Substitutions in a minibinder against a bacterial type-2 restriction enzyme

The target was a bacterial type-2 restriction enzyme, with this sequence: MGIELANYQVKAGEAIKAFWGNREAARQKQIESGKADQGERAGVTAGKNMDGFLALIQEIVRLNGLEHADIYLQRSALALPGYYRPTKLWDMLVVNAGLLVAAVELKSQVGPSFGNNFNNRTEEAIGTAVDLWTAYREGAFGDHPRPFVGWMMLVEDCAGSRSPVRDCSPHFPVLPDFNGASYADRYNILCRKLVQEQLYTTAAVLLSPRSAVDTGAYTELSEMTSLKTFVTTLAGHVAAVAARA

The starting design was a minibinder of 74 residues: GEQEYIDKVYDALENGLDDVKSNLDPKKAQALYEEAKLMAEKLKAAGFDQKFPDQFIEILEIVEETKEIVKMLS

Modelled complex:
Amino acid sequence: MGIELANYQVKAGEAIKAFWGNREAARQKQIESGKADQGERAGVTAGKNMDGFLALIQEIVRLNGLEHADIYLQRSALALPGYYRPTKLWDMLVVNAGLLVAAVELKSQVGPSFGNNFNNRTEEAIGTAVDLWTAYREGAFGDHPRPFVGWMMLVEDCAGSRSPVRDCSPHFPVLPDFNGASYADRYNILCRKLVQEQLYTTAAVLLSPRSAVDTGAYTELSEMTSLKTFVTTLAGHVAAVAARA
Amino acid sequence: GEQEYIDKVYDALENGLDDVKSNLDPKKAQALYEEAKLMAEKLKAAGFDQKFPDQFIEILEIVEETKEIVKMLS
């Protein structure tokens, strides 16, 4: 029995079109509300919404043998225990027969400022994973195989995200990986290292220009951090869980 | 300048959101929601929604996410 990838290339294109389309609609509402005497409400600003990628992940889970798994996307059901802190909310959890199958974080970064979140996202990603795995080793999730833990990010592809960023480390040189790196490169390096250090089962970074509202186009920076690697690894994990059930 | 200011507002709110998501304290969640709403209102009144629409959208998403957490904990 093979793995099912849910026609992920088409689904990714749809997710990217929706991402940019929702953001453009939200942006136009803010501009228009500034021209009106009374501004519009913010309640429909989910334009950075990664729901298309969440939908793809759900379909992969269903198609690879966990048709009836509990998939949590909202509210109190997204909390997992930690070790150094009591809880952390995730963007998506998959639970099957009371067992944690997968936990996924989804992030996006759109310009013009690309550096304002990098440190926070780096610290959060590392700390969240360390806390999860320590809790796992301490028995917080029972005596079961390791869950799939995924991290996925969409970065705007533009001059701002592709331009080299200056480093300042006056006493000790930065590691060579960062030489001439843009913020797009920094997120790719982060994802590669998150996987290499076994903090995440897989981590993906996709680059997409605003013009992809019409095309769904995206670019990838390495095989390790590609969407294909993410969805293939997830599908294989789910299939293995289903085989043991 | 103004770009640096809205970035600092965003960073403070995002750090608060991370704290709320890690501790799930109803009082902290309510306080962050009220602060995020107030900051969004102040930024809009100063025209930052027009000058920096993408950053303003990010702040509005924090407002909405914090609102959902408050609702969850109520």

Every structure and binding outcome described here came from a structure prediction model, and none was measured.

The first mutant, L60->E, was more likely to bind than the starting design, by the model. The leucine, in the binder's third helix, had rested against target Q30, whereas the glutamate only grazed target V44. With no strong new contact to explain the gain, one inference is that this spot simply suits a polar side chain. This mutant became the running best.

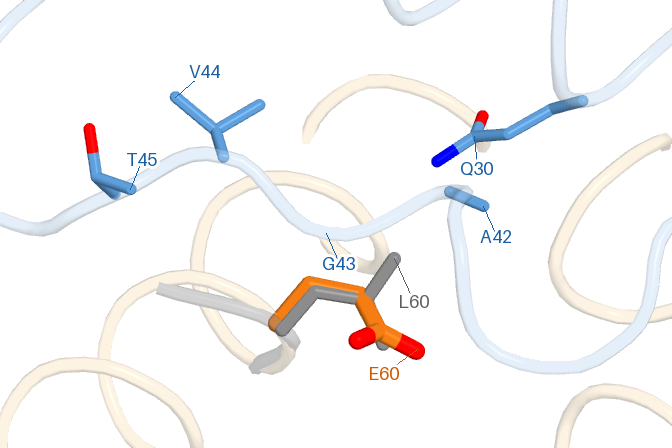
L60->E near target Q30, G43 and V44, with the old side chain in gray, the new one in orange and target residues in blue. Dashes in these pictures mark polar contacts in a single prediction; the description keeps to bonds found in a majority of the models.

F56->I/E58->I ranked lower than the running best and was dropped. In the third helix, binder F56 had leaned on target Q30, and binder E58 had formed a salt bridge with target R23. The model could not place the mutant reliably, so the cost may have come from losing the ring, the charge or both.

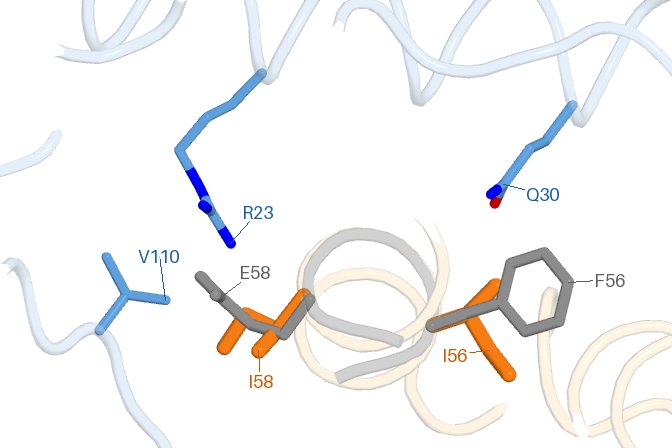
F56->I/E58->I with target R23, Q30 and V110.

With S22->T/D49->T, predicted affinity was about the same. In the binder's first helix, T22 stayed against target R85 without serine's hydrogen bond to it, and its backbone bonded to target T87. In a binder loop, T49 touched target Q30 more lightly than aspartate had. Binder E60 also gained a salt bridge to target R41, so gains and losses may have cancelled. Neither substitution was kept.

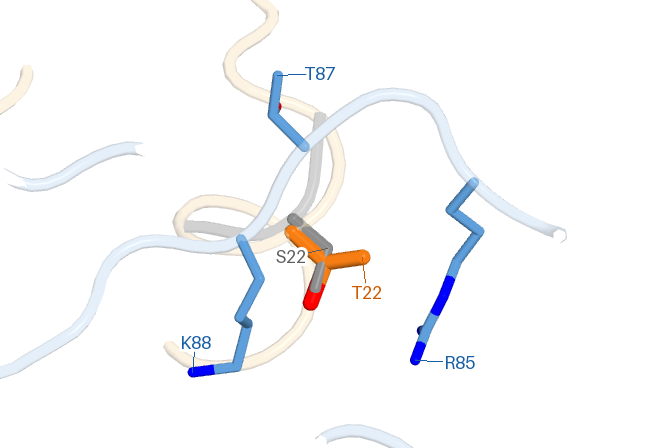
S22->T beside target R85, T87 and K88.

D18->N was computed to be favorable and joined the running best. The aspartate, in the first helix, had held a negative charge close to another, target E124. Asparagine is similar in size but neutral, and it just brushed target N120 and E124. Relief of repulsion is the likely reason, although binder E68 also regained a salt bridge with target R75.

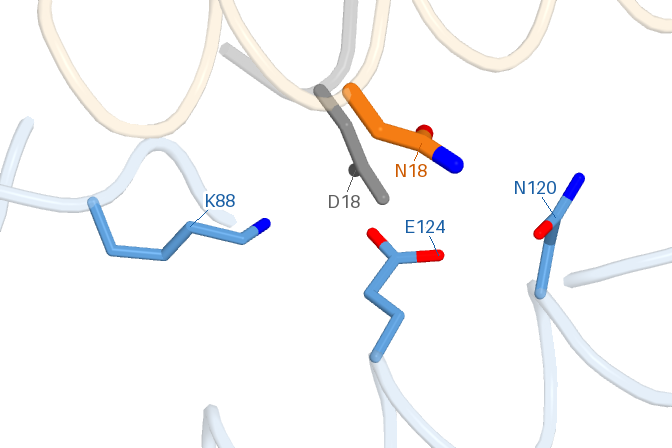
D18->N with target K88, N120 and E124.

E68->D left the ranking essentially unchanged and was not carried forward. Shortening this third-helix side chain by one carbon reduced its salt bridge with target R75 to a glancing contact. That this cost so little suggests the bridge was contributing little.

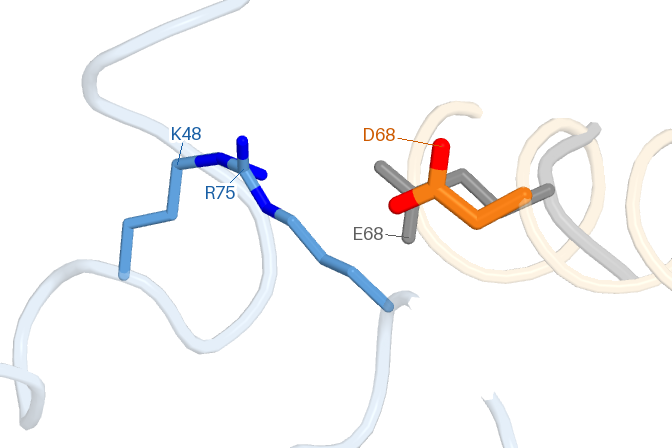
E68->D near target K48 and R75.

For K21->F/E60->L, predicted affinity was far lower, and the running best stood. Binder K21, in the first helix, had lain against target L89, their backbones joined by a hydrogen bond, despite the like charge of target K107 nearby. Binder E60 had no lasting contact. The mutant gave no dependable bound structure. A bulky ring might disturb the backbone pairing, but the leucine also undid an earlier gain, so the blame cannot be divided.

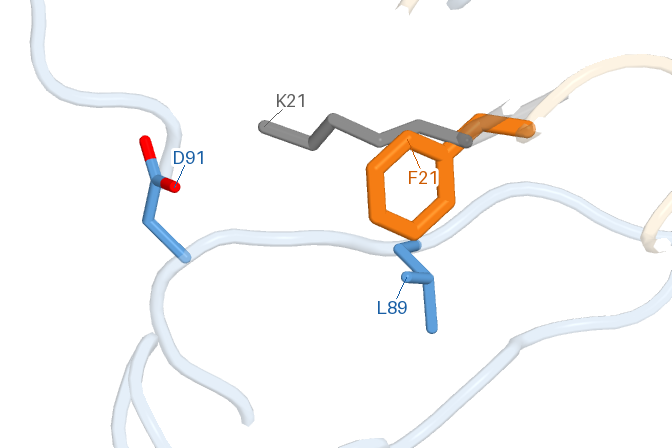
K21->F laid onto the earlier design's pose, with target L89 and D91.

D11->S ranked higher and became the running best. The aspartate, in the first helix, had merely rested on target N116. Serine formed hydrogen bonds with the backbone of that residue and with target N117. Its neighbors gained too: binder Y10 made a hydrogen bond to target R121, and binder E14 made a salt bridge to the same arginine. A small hydroxyl side chain probably let this stretch of helix fit more closely.

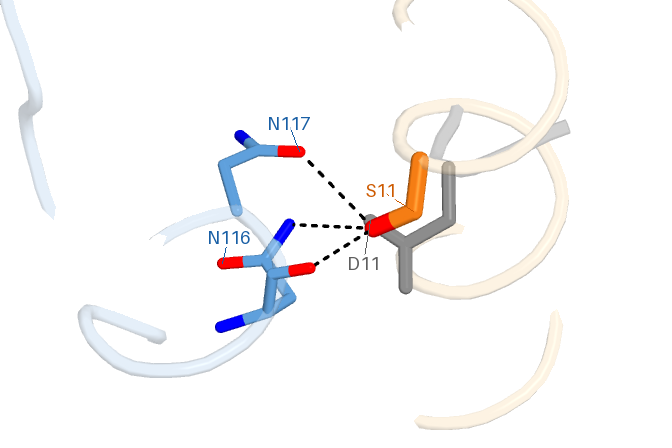
D11->S beside target N116 and N117.

The model judged N15->K/E58->D more likely to bind, and both substitutions were carried forward. In the first helix, binder K15 made less contact with target N120 than asparagine had. In the third, binder D58 preserved the salt bridge with target R23. Elsewhere, binder Y10 lost its hydrogen bond to target N117. These contacts do not explain the improvement, and neither substitution can be credited alone.

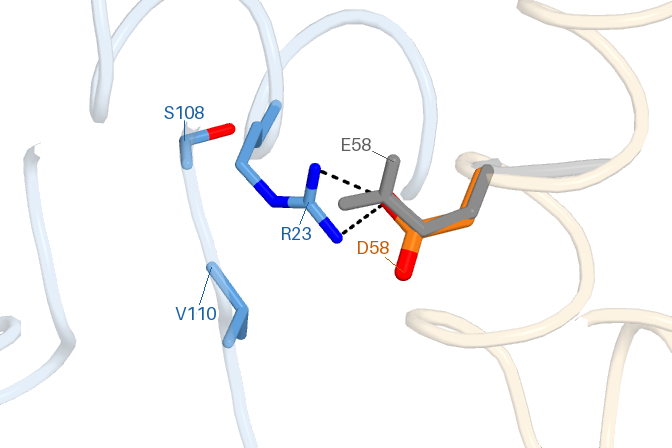
E58->D with target R23, S108 and V110.

M72->F was computed to be neutral, so methionine stayed. Near the end of the third helix, its flexible side chain had nestled against target R75, S76 and L89, while the rigid ring only skimmed the last two. Snug packing there was apparently not essential.

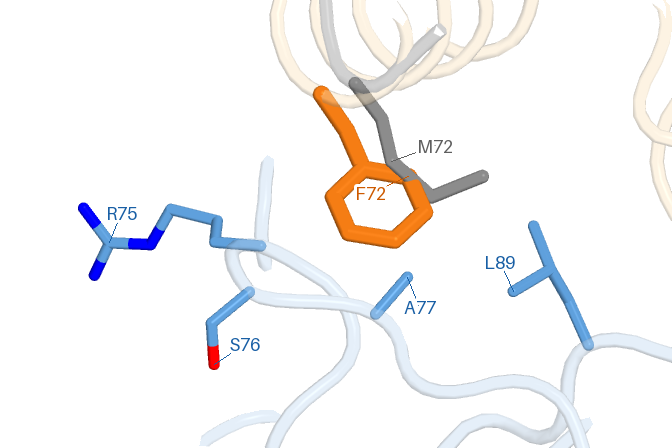
M72->F among target R75, S76, A77 and L89.

D49->S ranked level with the running best and was set aside. Serine sat against target Q30 just as aspartate had, although binder K44 lost a hydrogen bond to target S33. This loop position did not seem to need a negative charge.

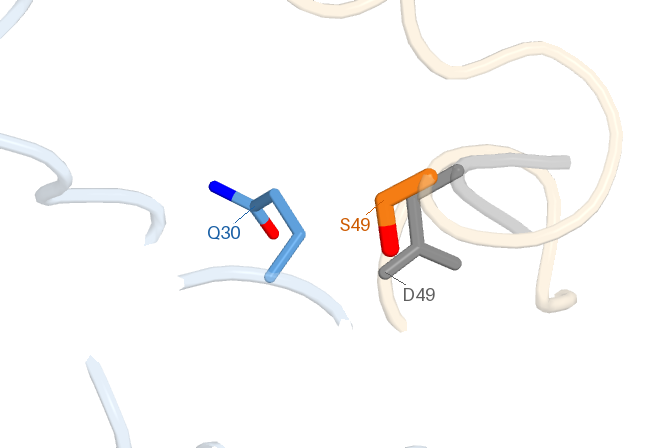
D49->S next to target Q30.

D58->Q was computed to be unfavorable, and aspartate was retained. Its salt bridge with target R23 gave way to faint contacts with target R23, Q109 and V110. Glutamine can form hydrogen bonds but offers an arginine no opposite charge. New contacts elsewhere, including a hydrogen bond from binder S11 to target N120, did not compensate. The charge at binder position 58 therefore seemed to matter, which also fits the earlier mutant with isoleucine there.

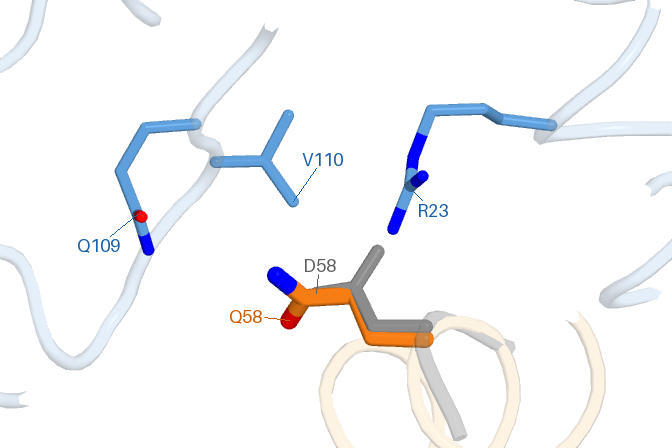
D58->Q with target R23, Q109 and V110.

Q3->S/D7->Y was less likely to bind, by the model, and was discarded. At the start of the first helix, binder Q3 had lightly touched target P112 and S113, and serine made no consistent contact. The tyrosine spread over target P112, S113 and N116 but lacked the hydrogen bond from binder D7 to target S113. Added bulk may have been a poor exchange for that bond, though neither substitution was tested alone.

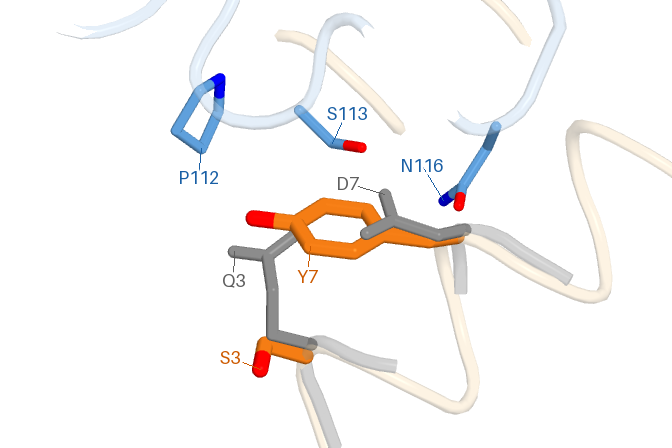
Q3->S/D7->Y near target P112, S113 and N116.

Predicted affinity hardly moved with S22->T/A40->E, and the running best stayed as it was. Binder T22 again lacked the hydrogen bond to target R85, lying against target R85 and K88 while its backbone bonded to target T87. In the second helix, where alanine had made no stable contact, binder E40 reached target R41 for a salt bridge. The extra charge pair brought no net benefit in this combination.

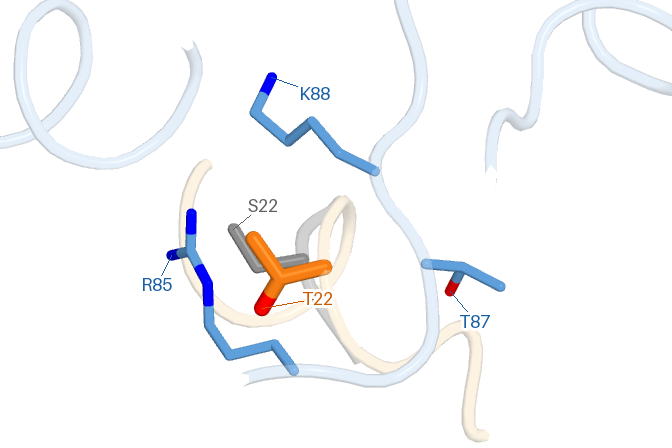
S22->T with target R85, T87 and K88.

E60->R ranked about the same and was not adopted. The glutamate had no persistent partner in the running best, and arginine only brushed target E40 and G43. Since opposite charges fared alike while leucine had ranked below glutamate, polarity seemed to count for more here than the sign of the charge.

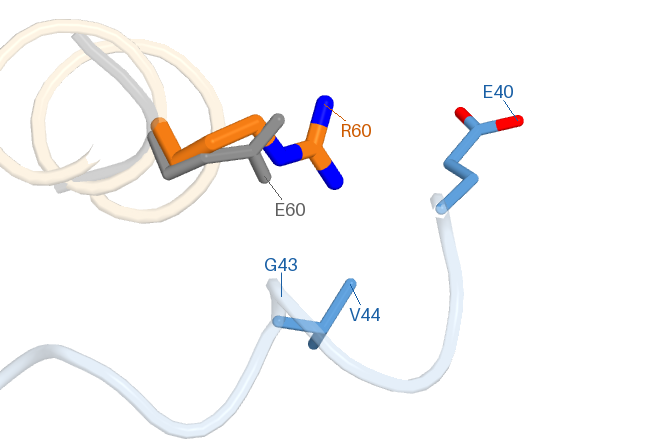
E60->R near target E40, G43 and V44.

With D49->N/M72->I, predicted affinity was higher, and both substitutions entered the running best. Binder N49 still lay against target Q30 and added a hydrogen bond to its backbone; an amide can donate such a bond, which a charged aspartate side chain cannot. Binder I72 kept contact with target R75 and traded target S76 and L89 for A77. Elsewhere, binder D54 gained a salt bridge with target R27, and binder K21 exchanged a salt bridge with target D91 for a hydrogen bond to target Q74. Either substitution, or both, could have been responsible.

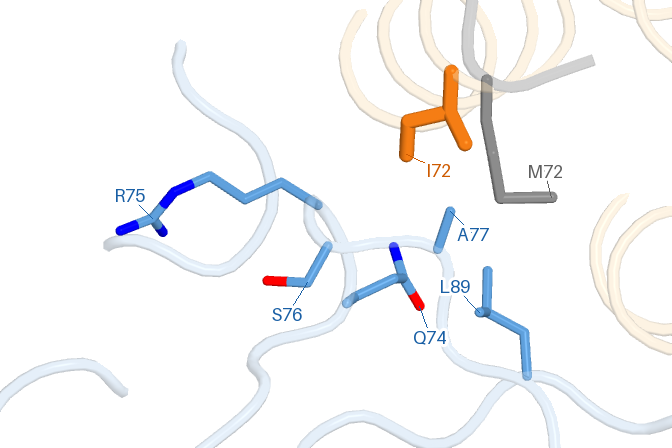
M72->I among target Q74, R75, S76, A77 and L89.

That mutant was the best overall and ranked far higher than the start. It carried D11->S/N15->K/D18->N/D49->N/E58->D/L60->E/M72->I, and its interface was predicted with confidence. Its sequence was: GEQEYIDKVYSALEKGLNDVKSNLDPKKAQALYEEAKLMAEKLKAAGFNQKFPDQFIDIEEIVEETKEIVKILS

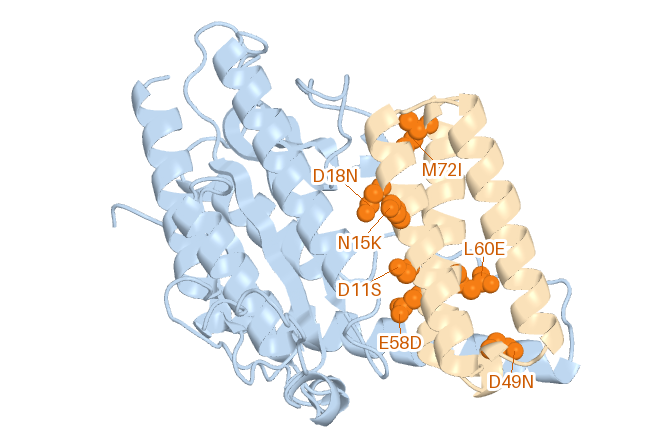
The whole final complex, with the target in pale blue, the binder in pale orange and the side chains that differ from the start as orange spheres.

So what did this target want from a binder? Along the first helix, the predictions favored hydrogen-bonding side chains: binder D7 at target S113, a small S11 at target N116 and N120, and Y10 and E14 at target R121. They preferred a neutral binder N18 opposite target E124, and the best design kept binder K21 and S22 against target L89 and R85. Along the third helix, they favored acids facing arginines, with binder D54, D58 and E61 gathered around target R23. Binder N49 and F56 covered target Q30, binder P53 and I57 met target R27, and binder I72 lay against target R75.

The predictions argued against an acid at binder position 11 or 18, leucine at 60 and removing the charge at 58. With less certainty, because these came in pairs, they also disfavored aromatic rings at binder positions 7 and 21 and replacing the ring at 56 with isoleucine.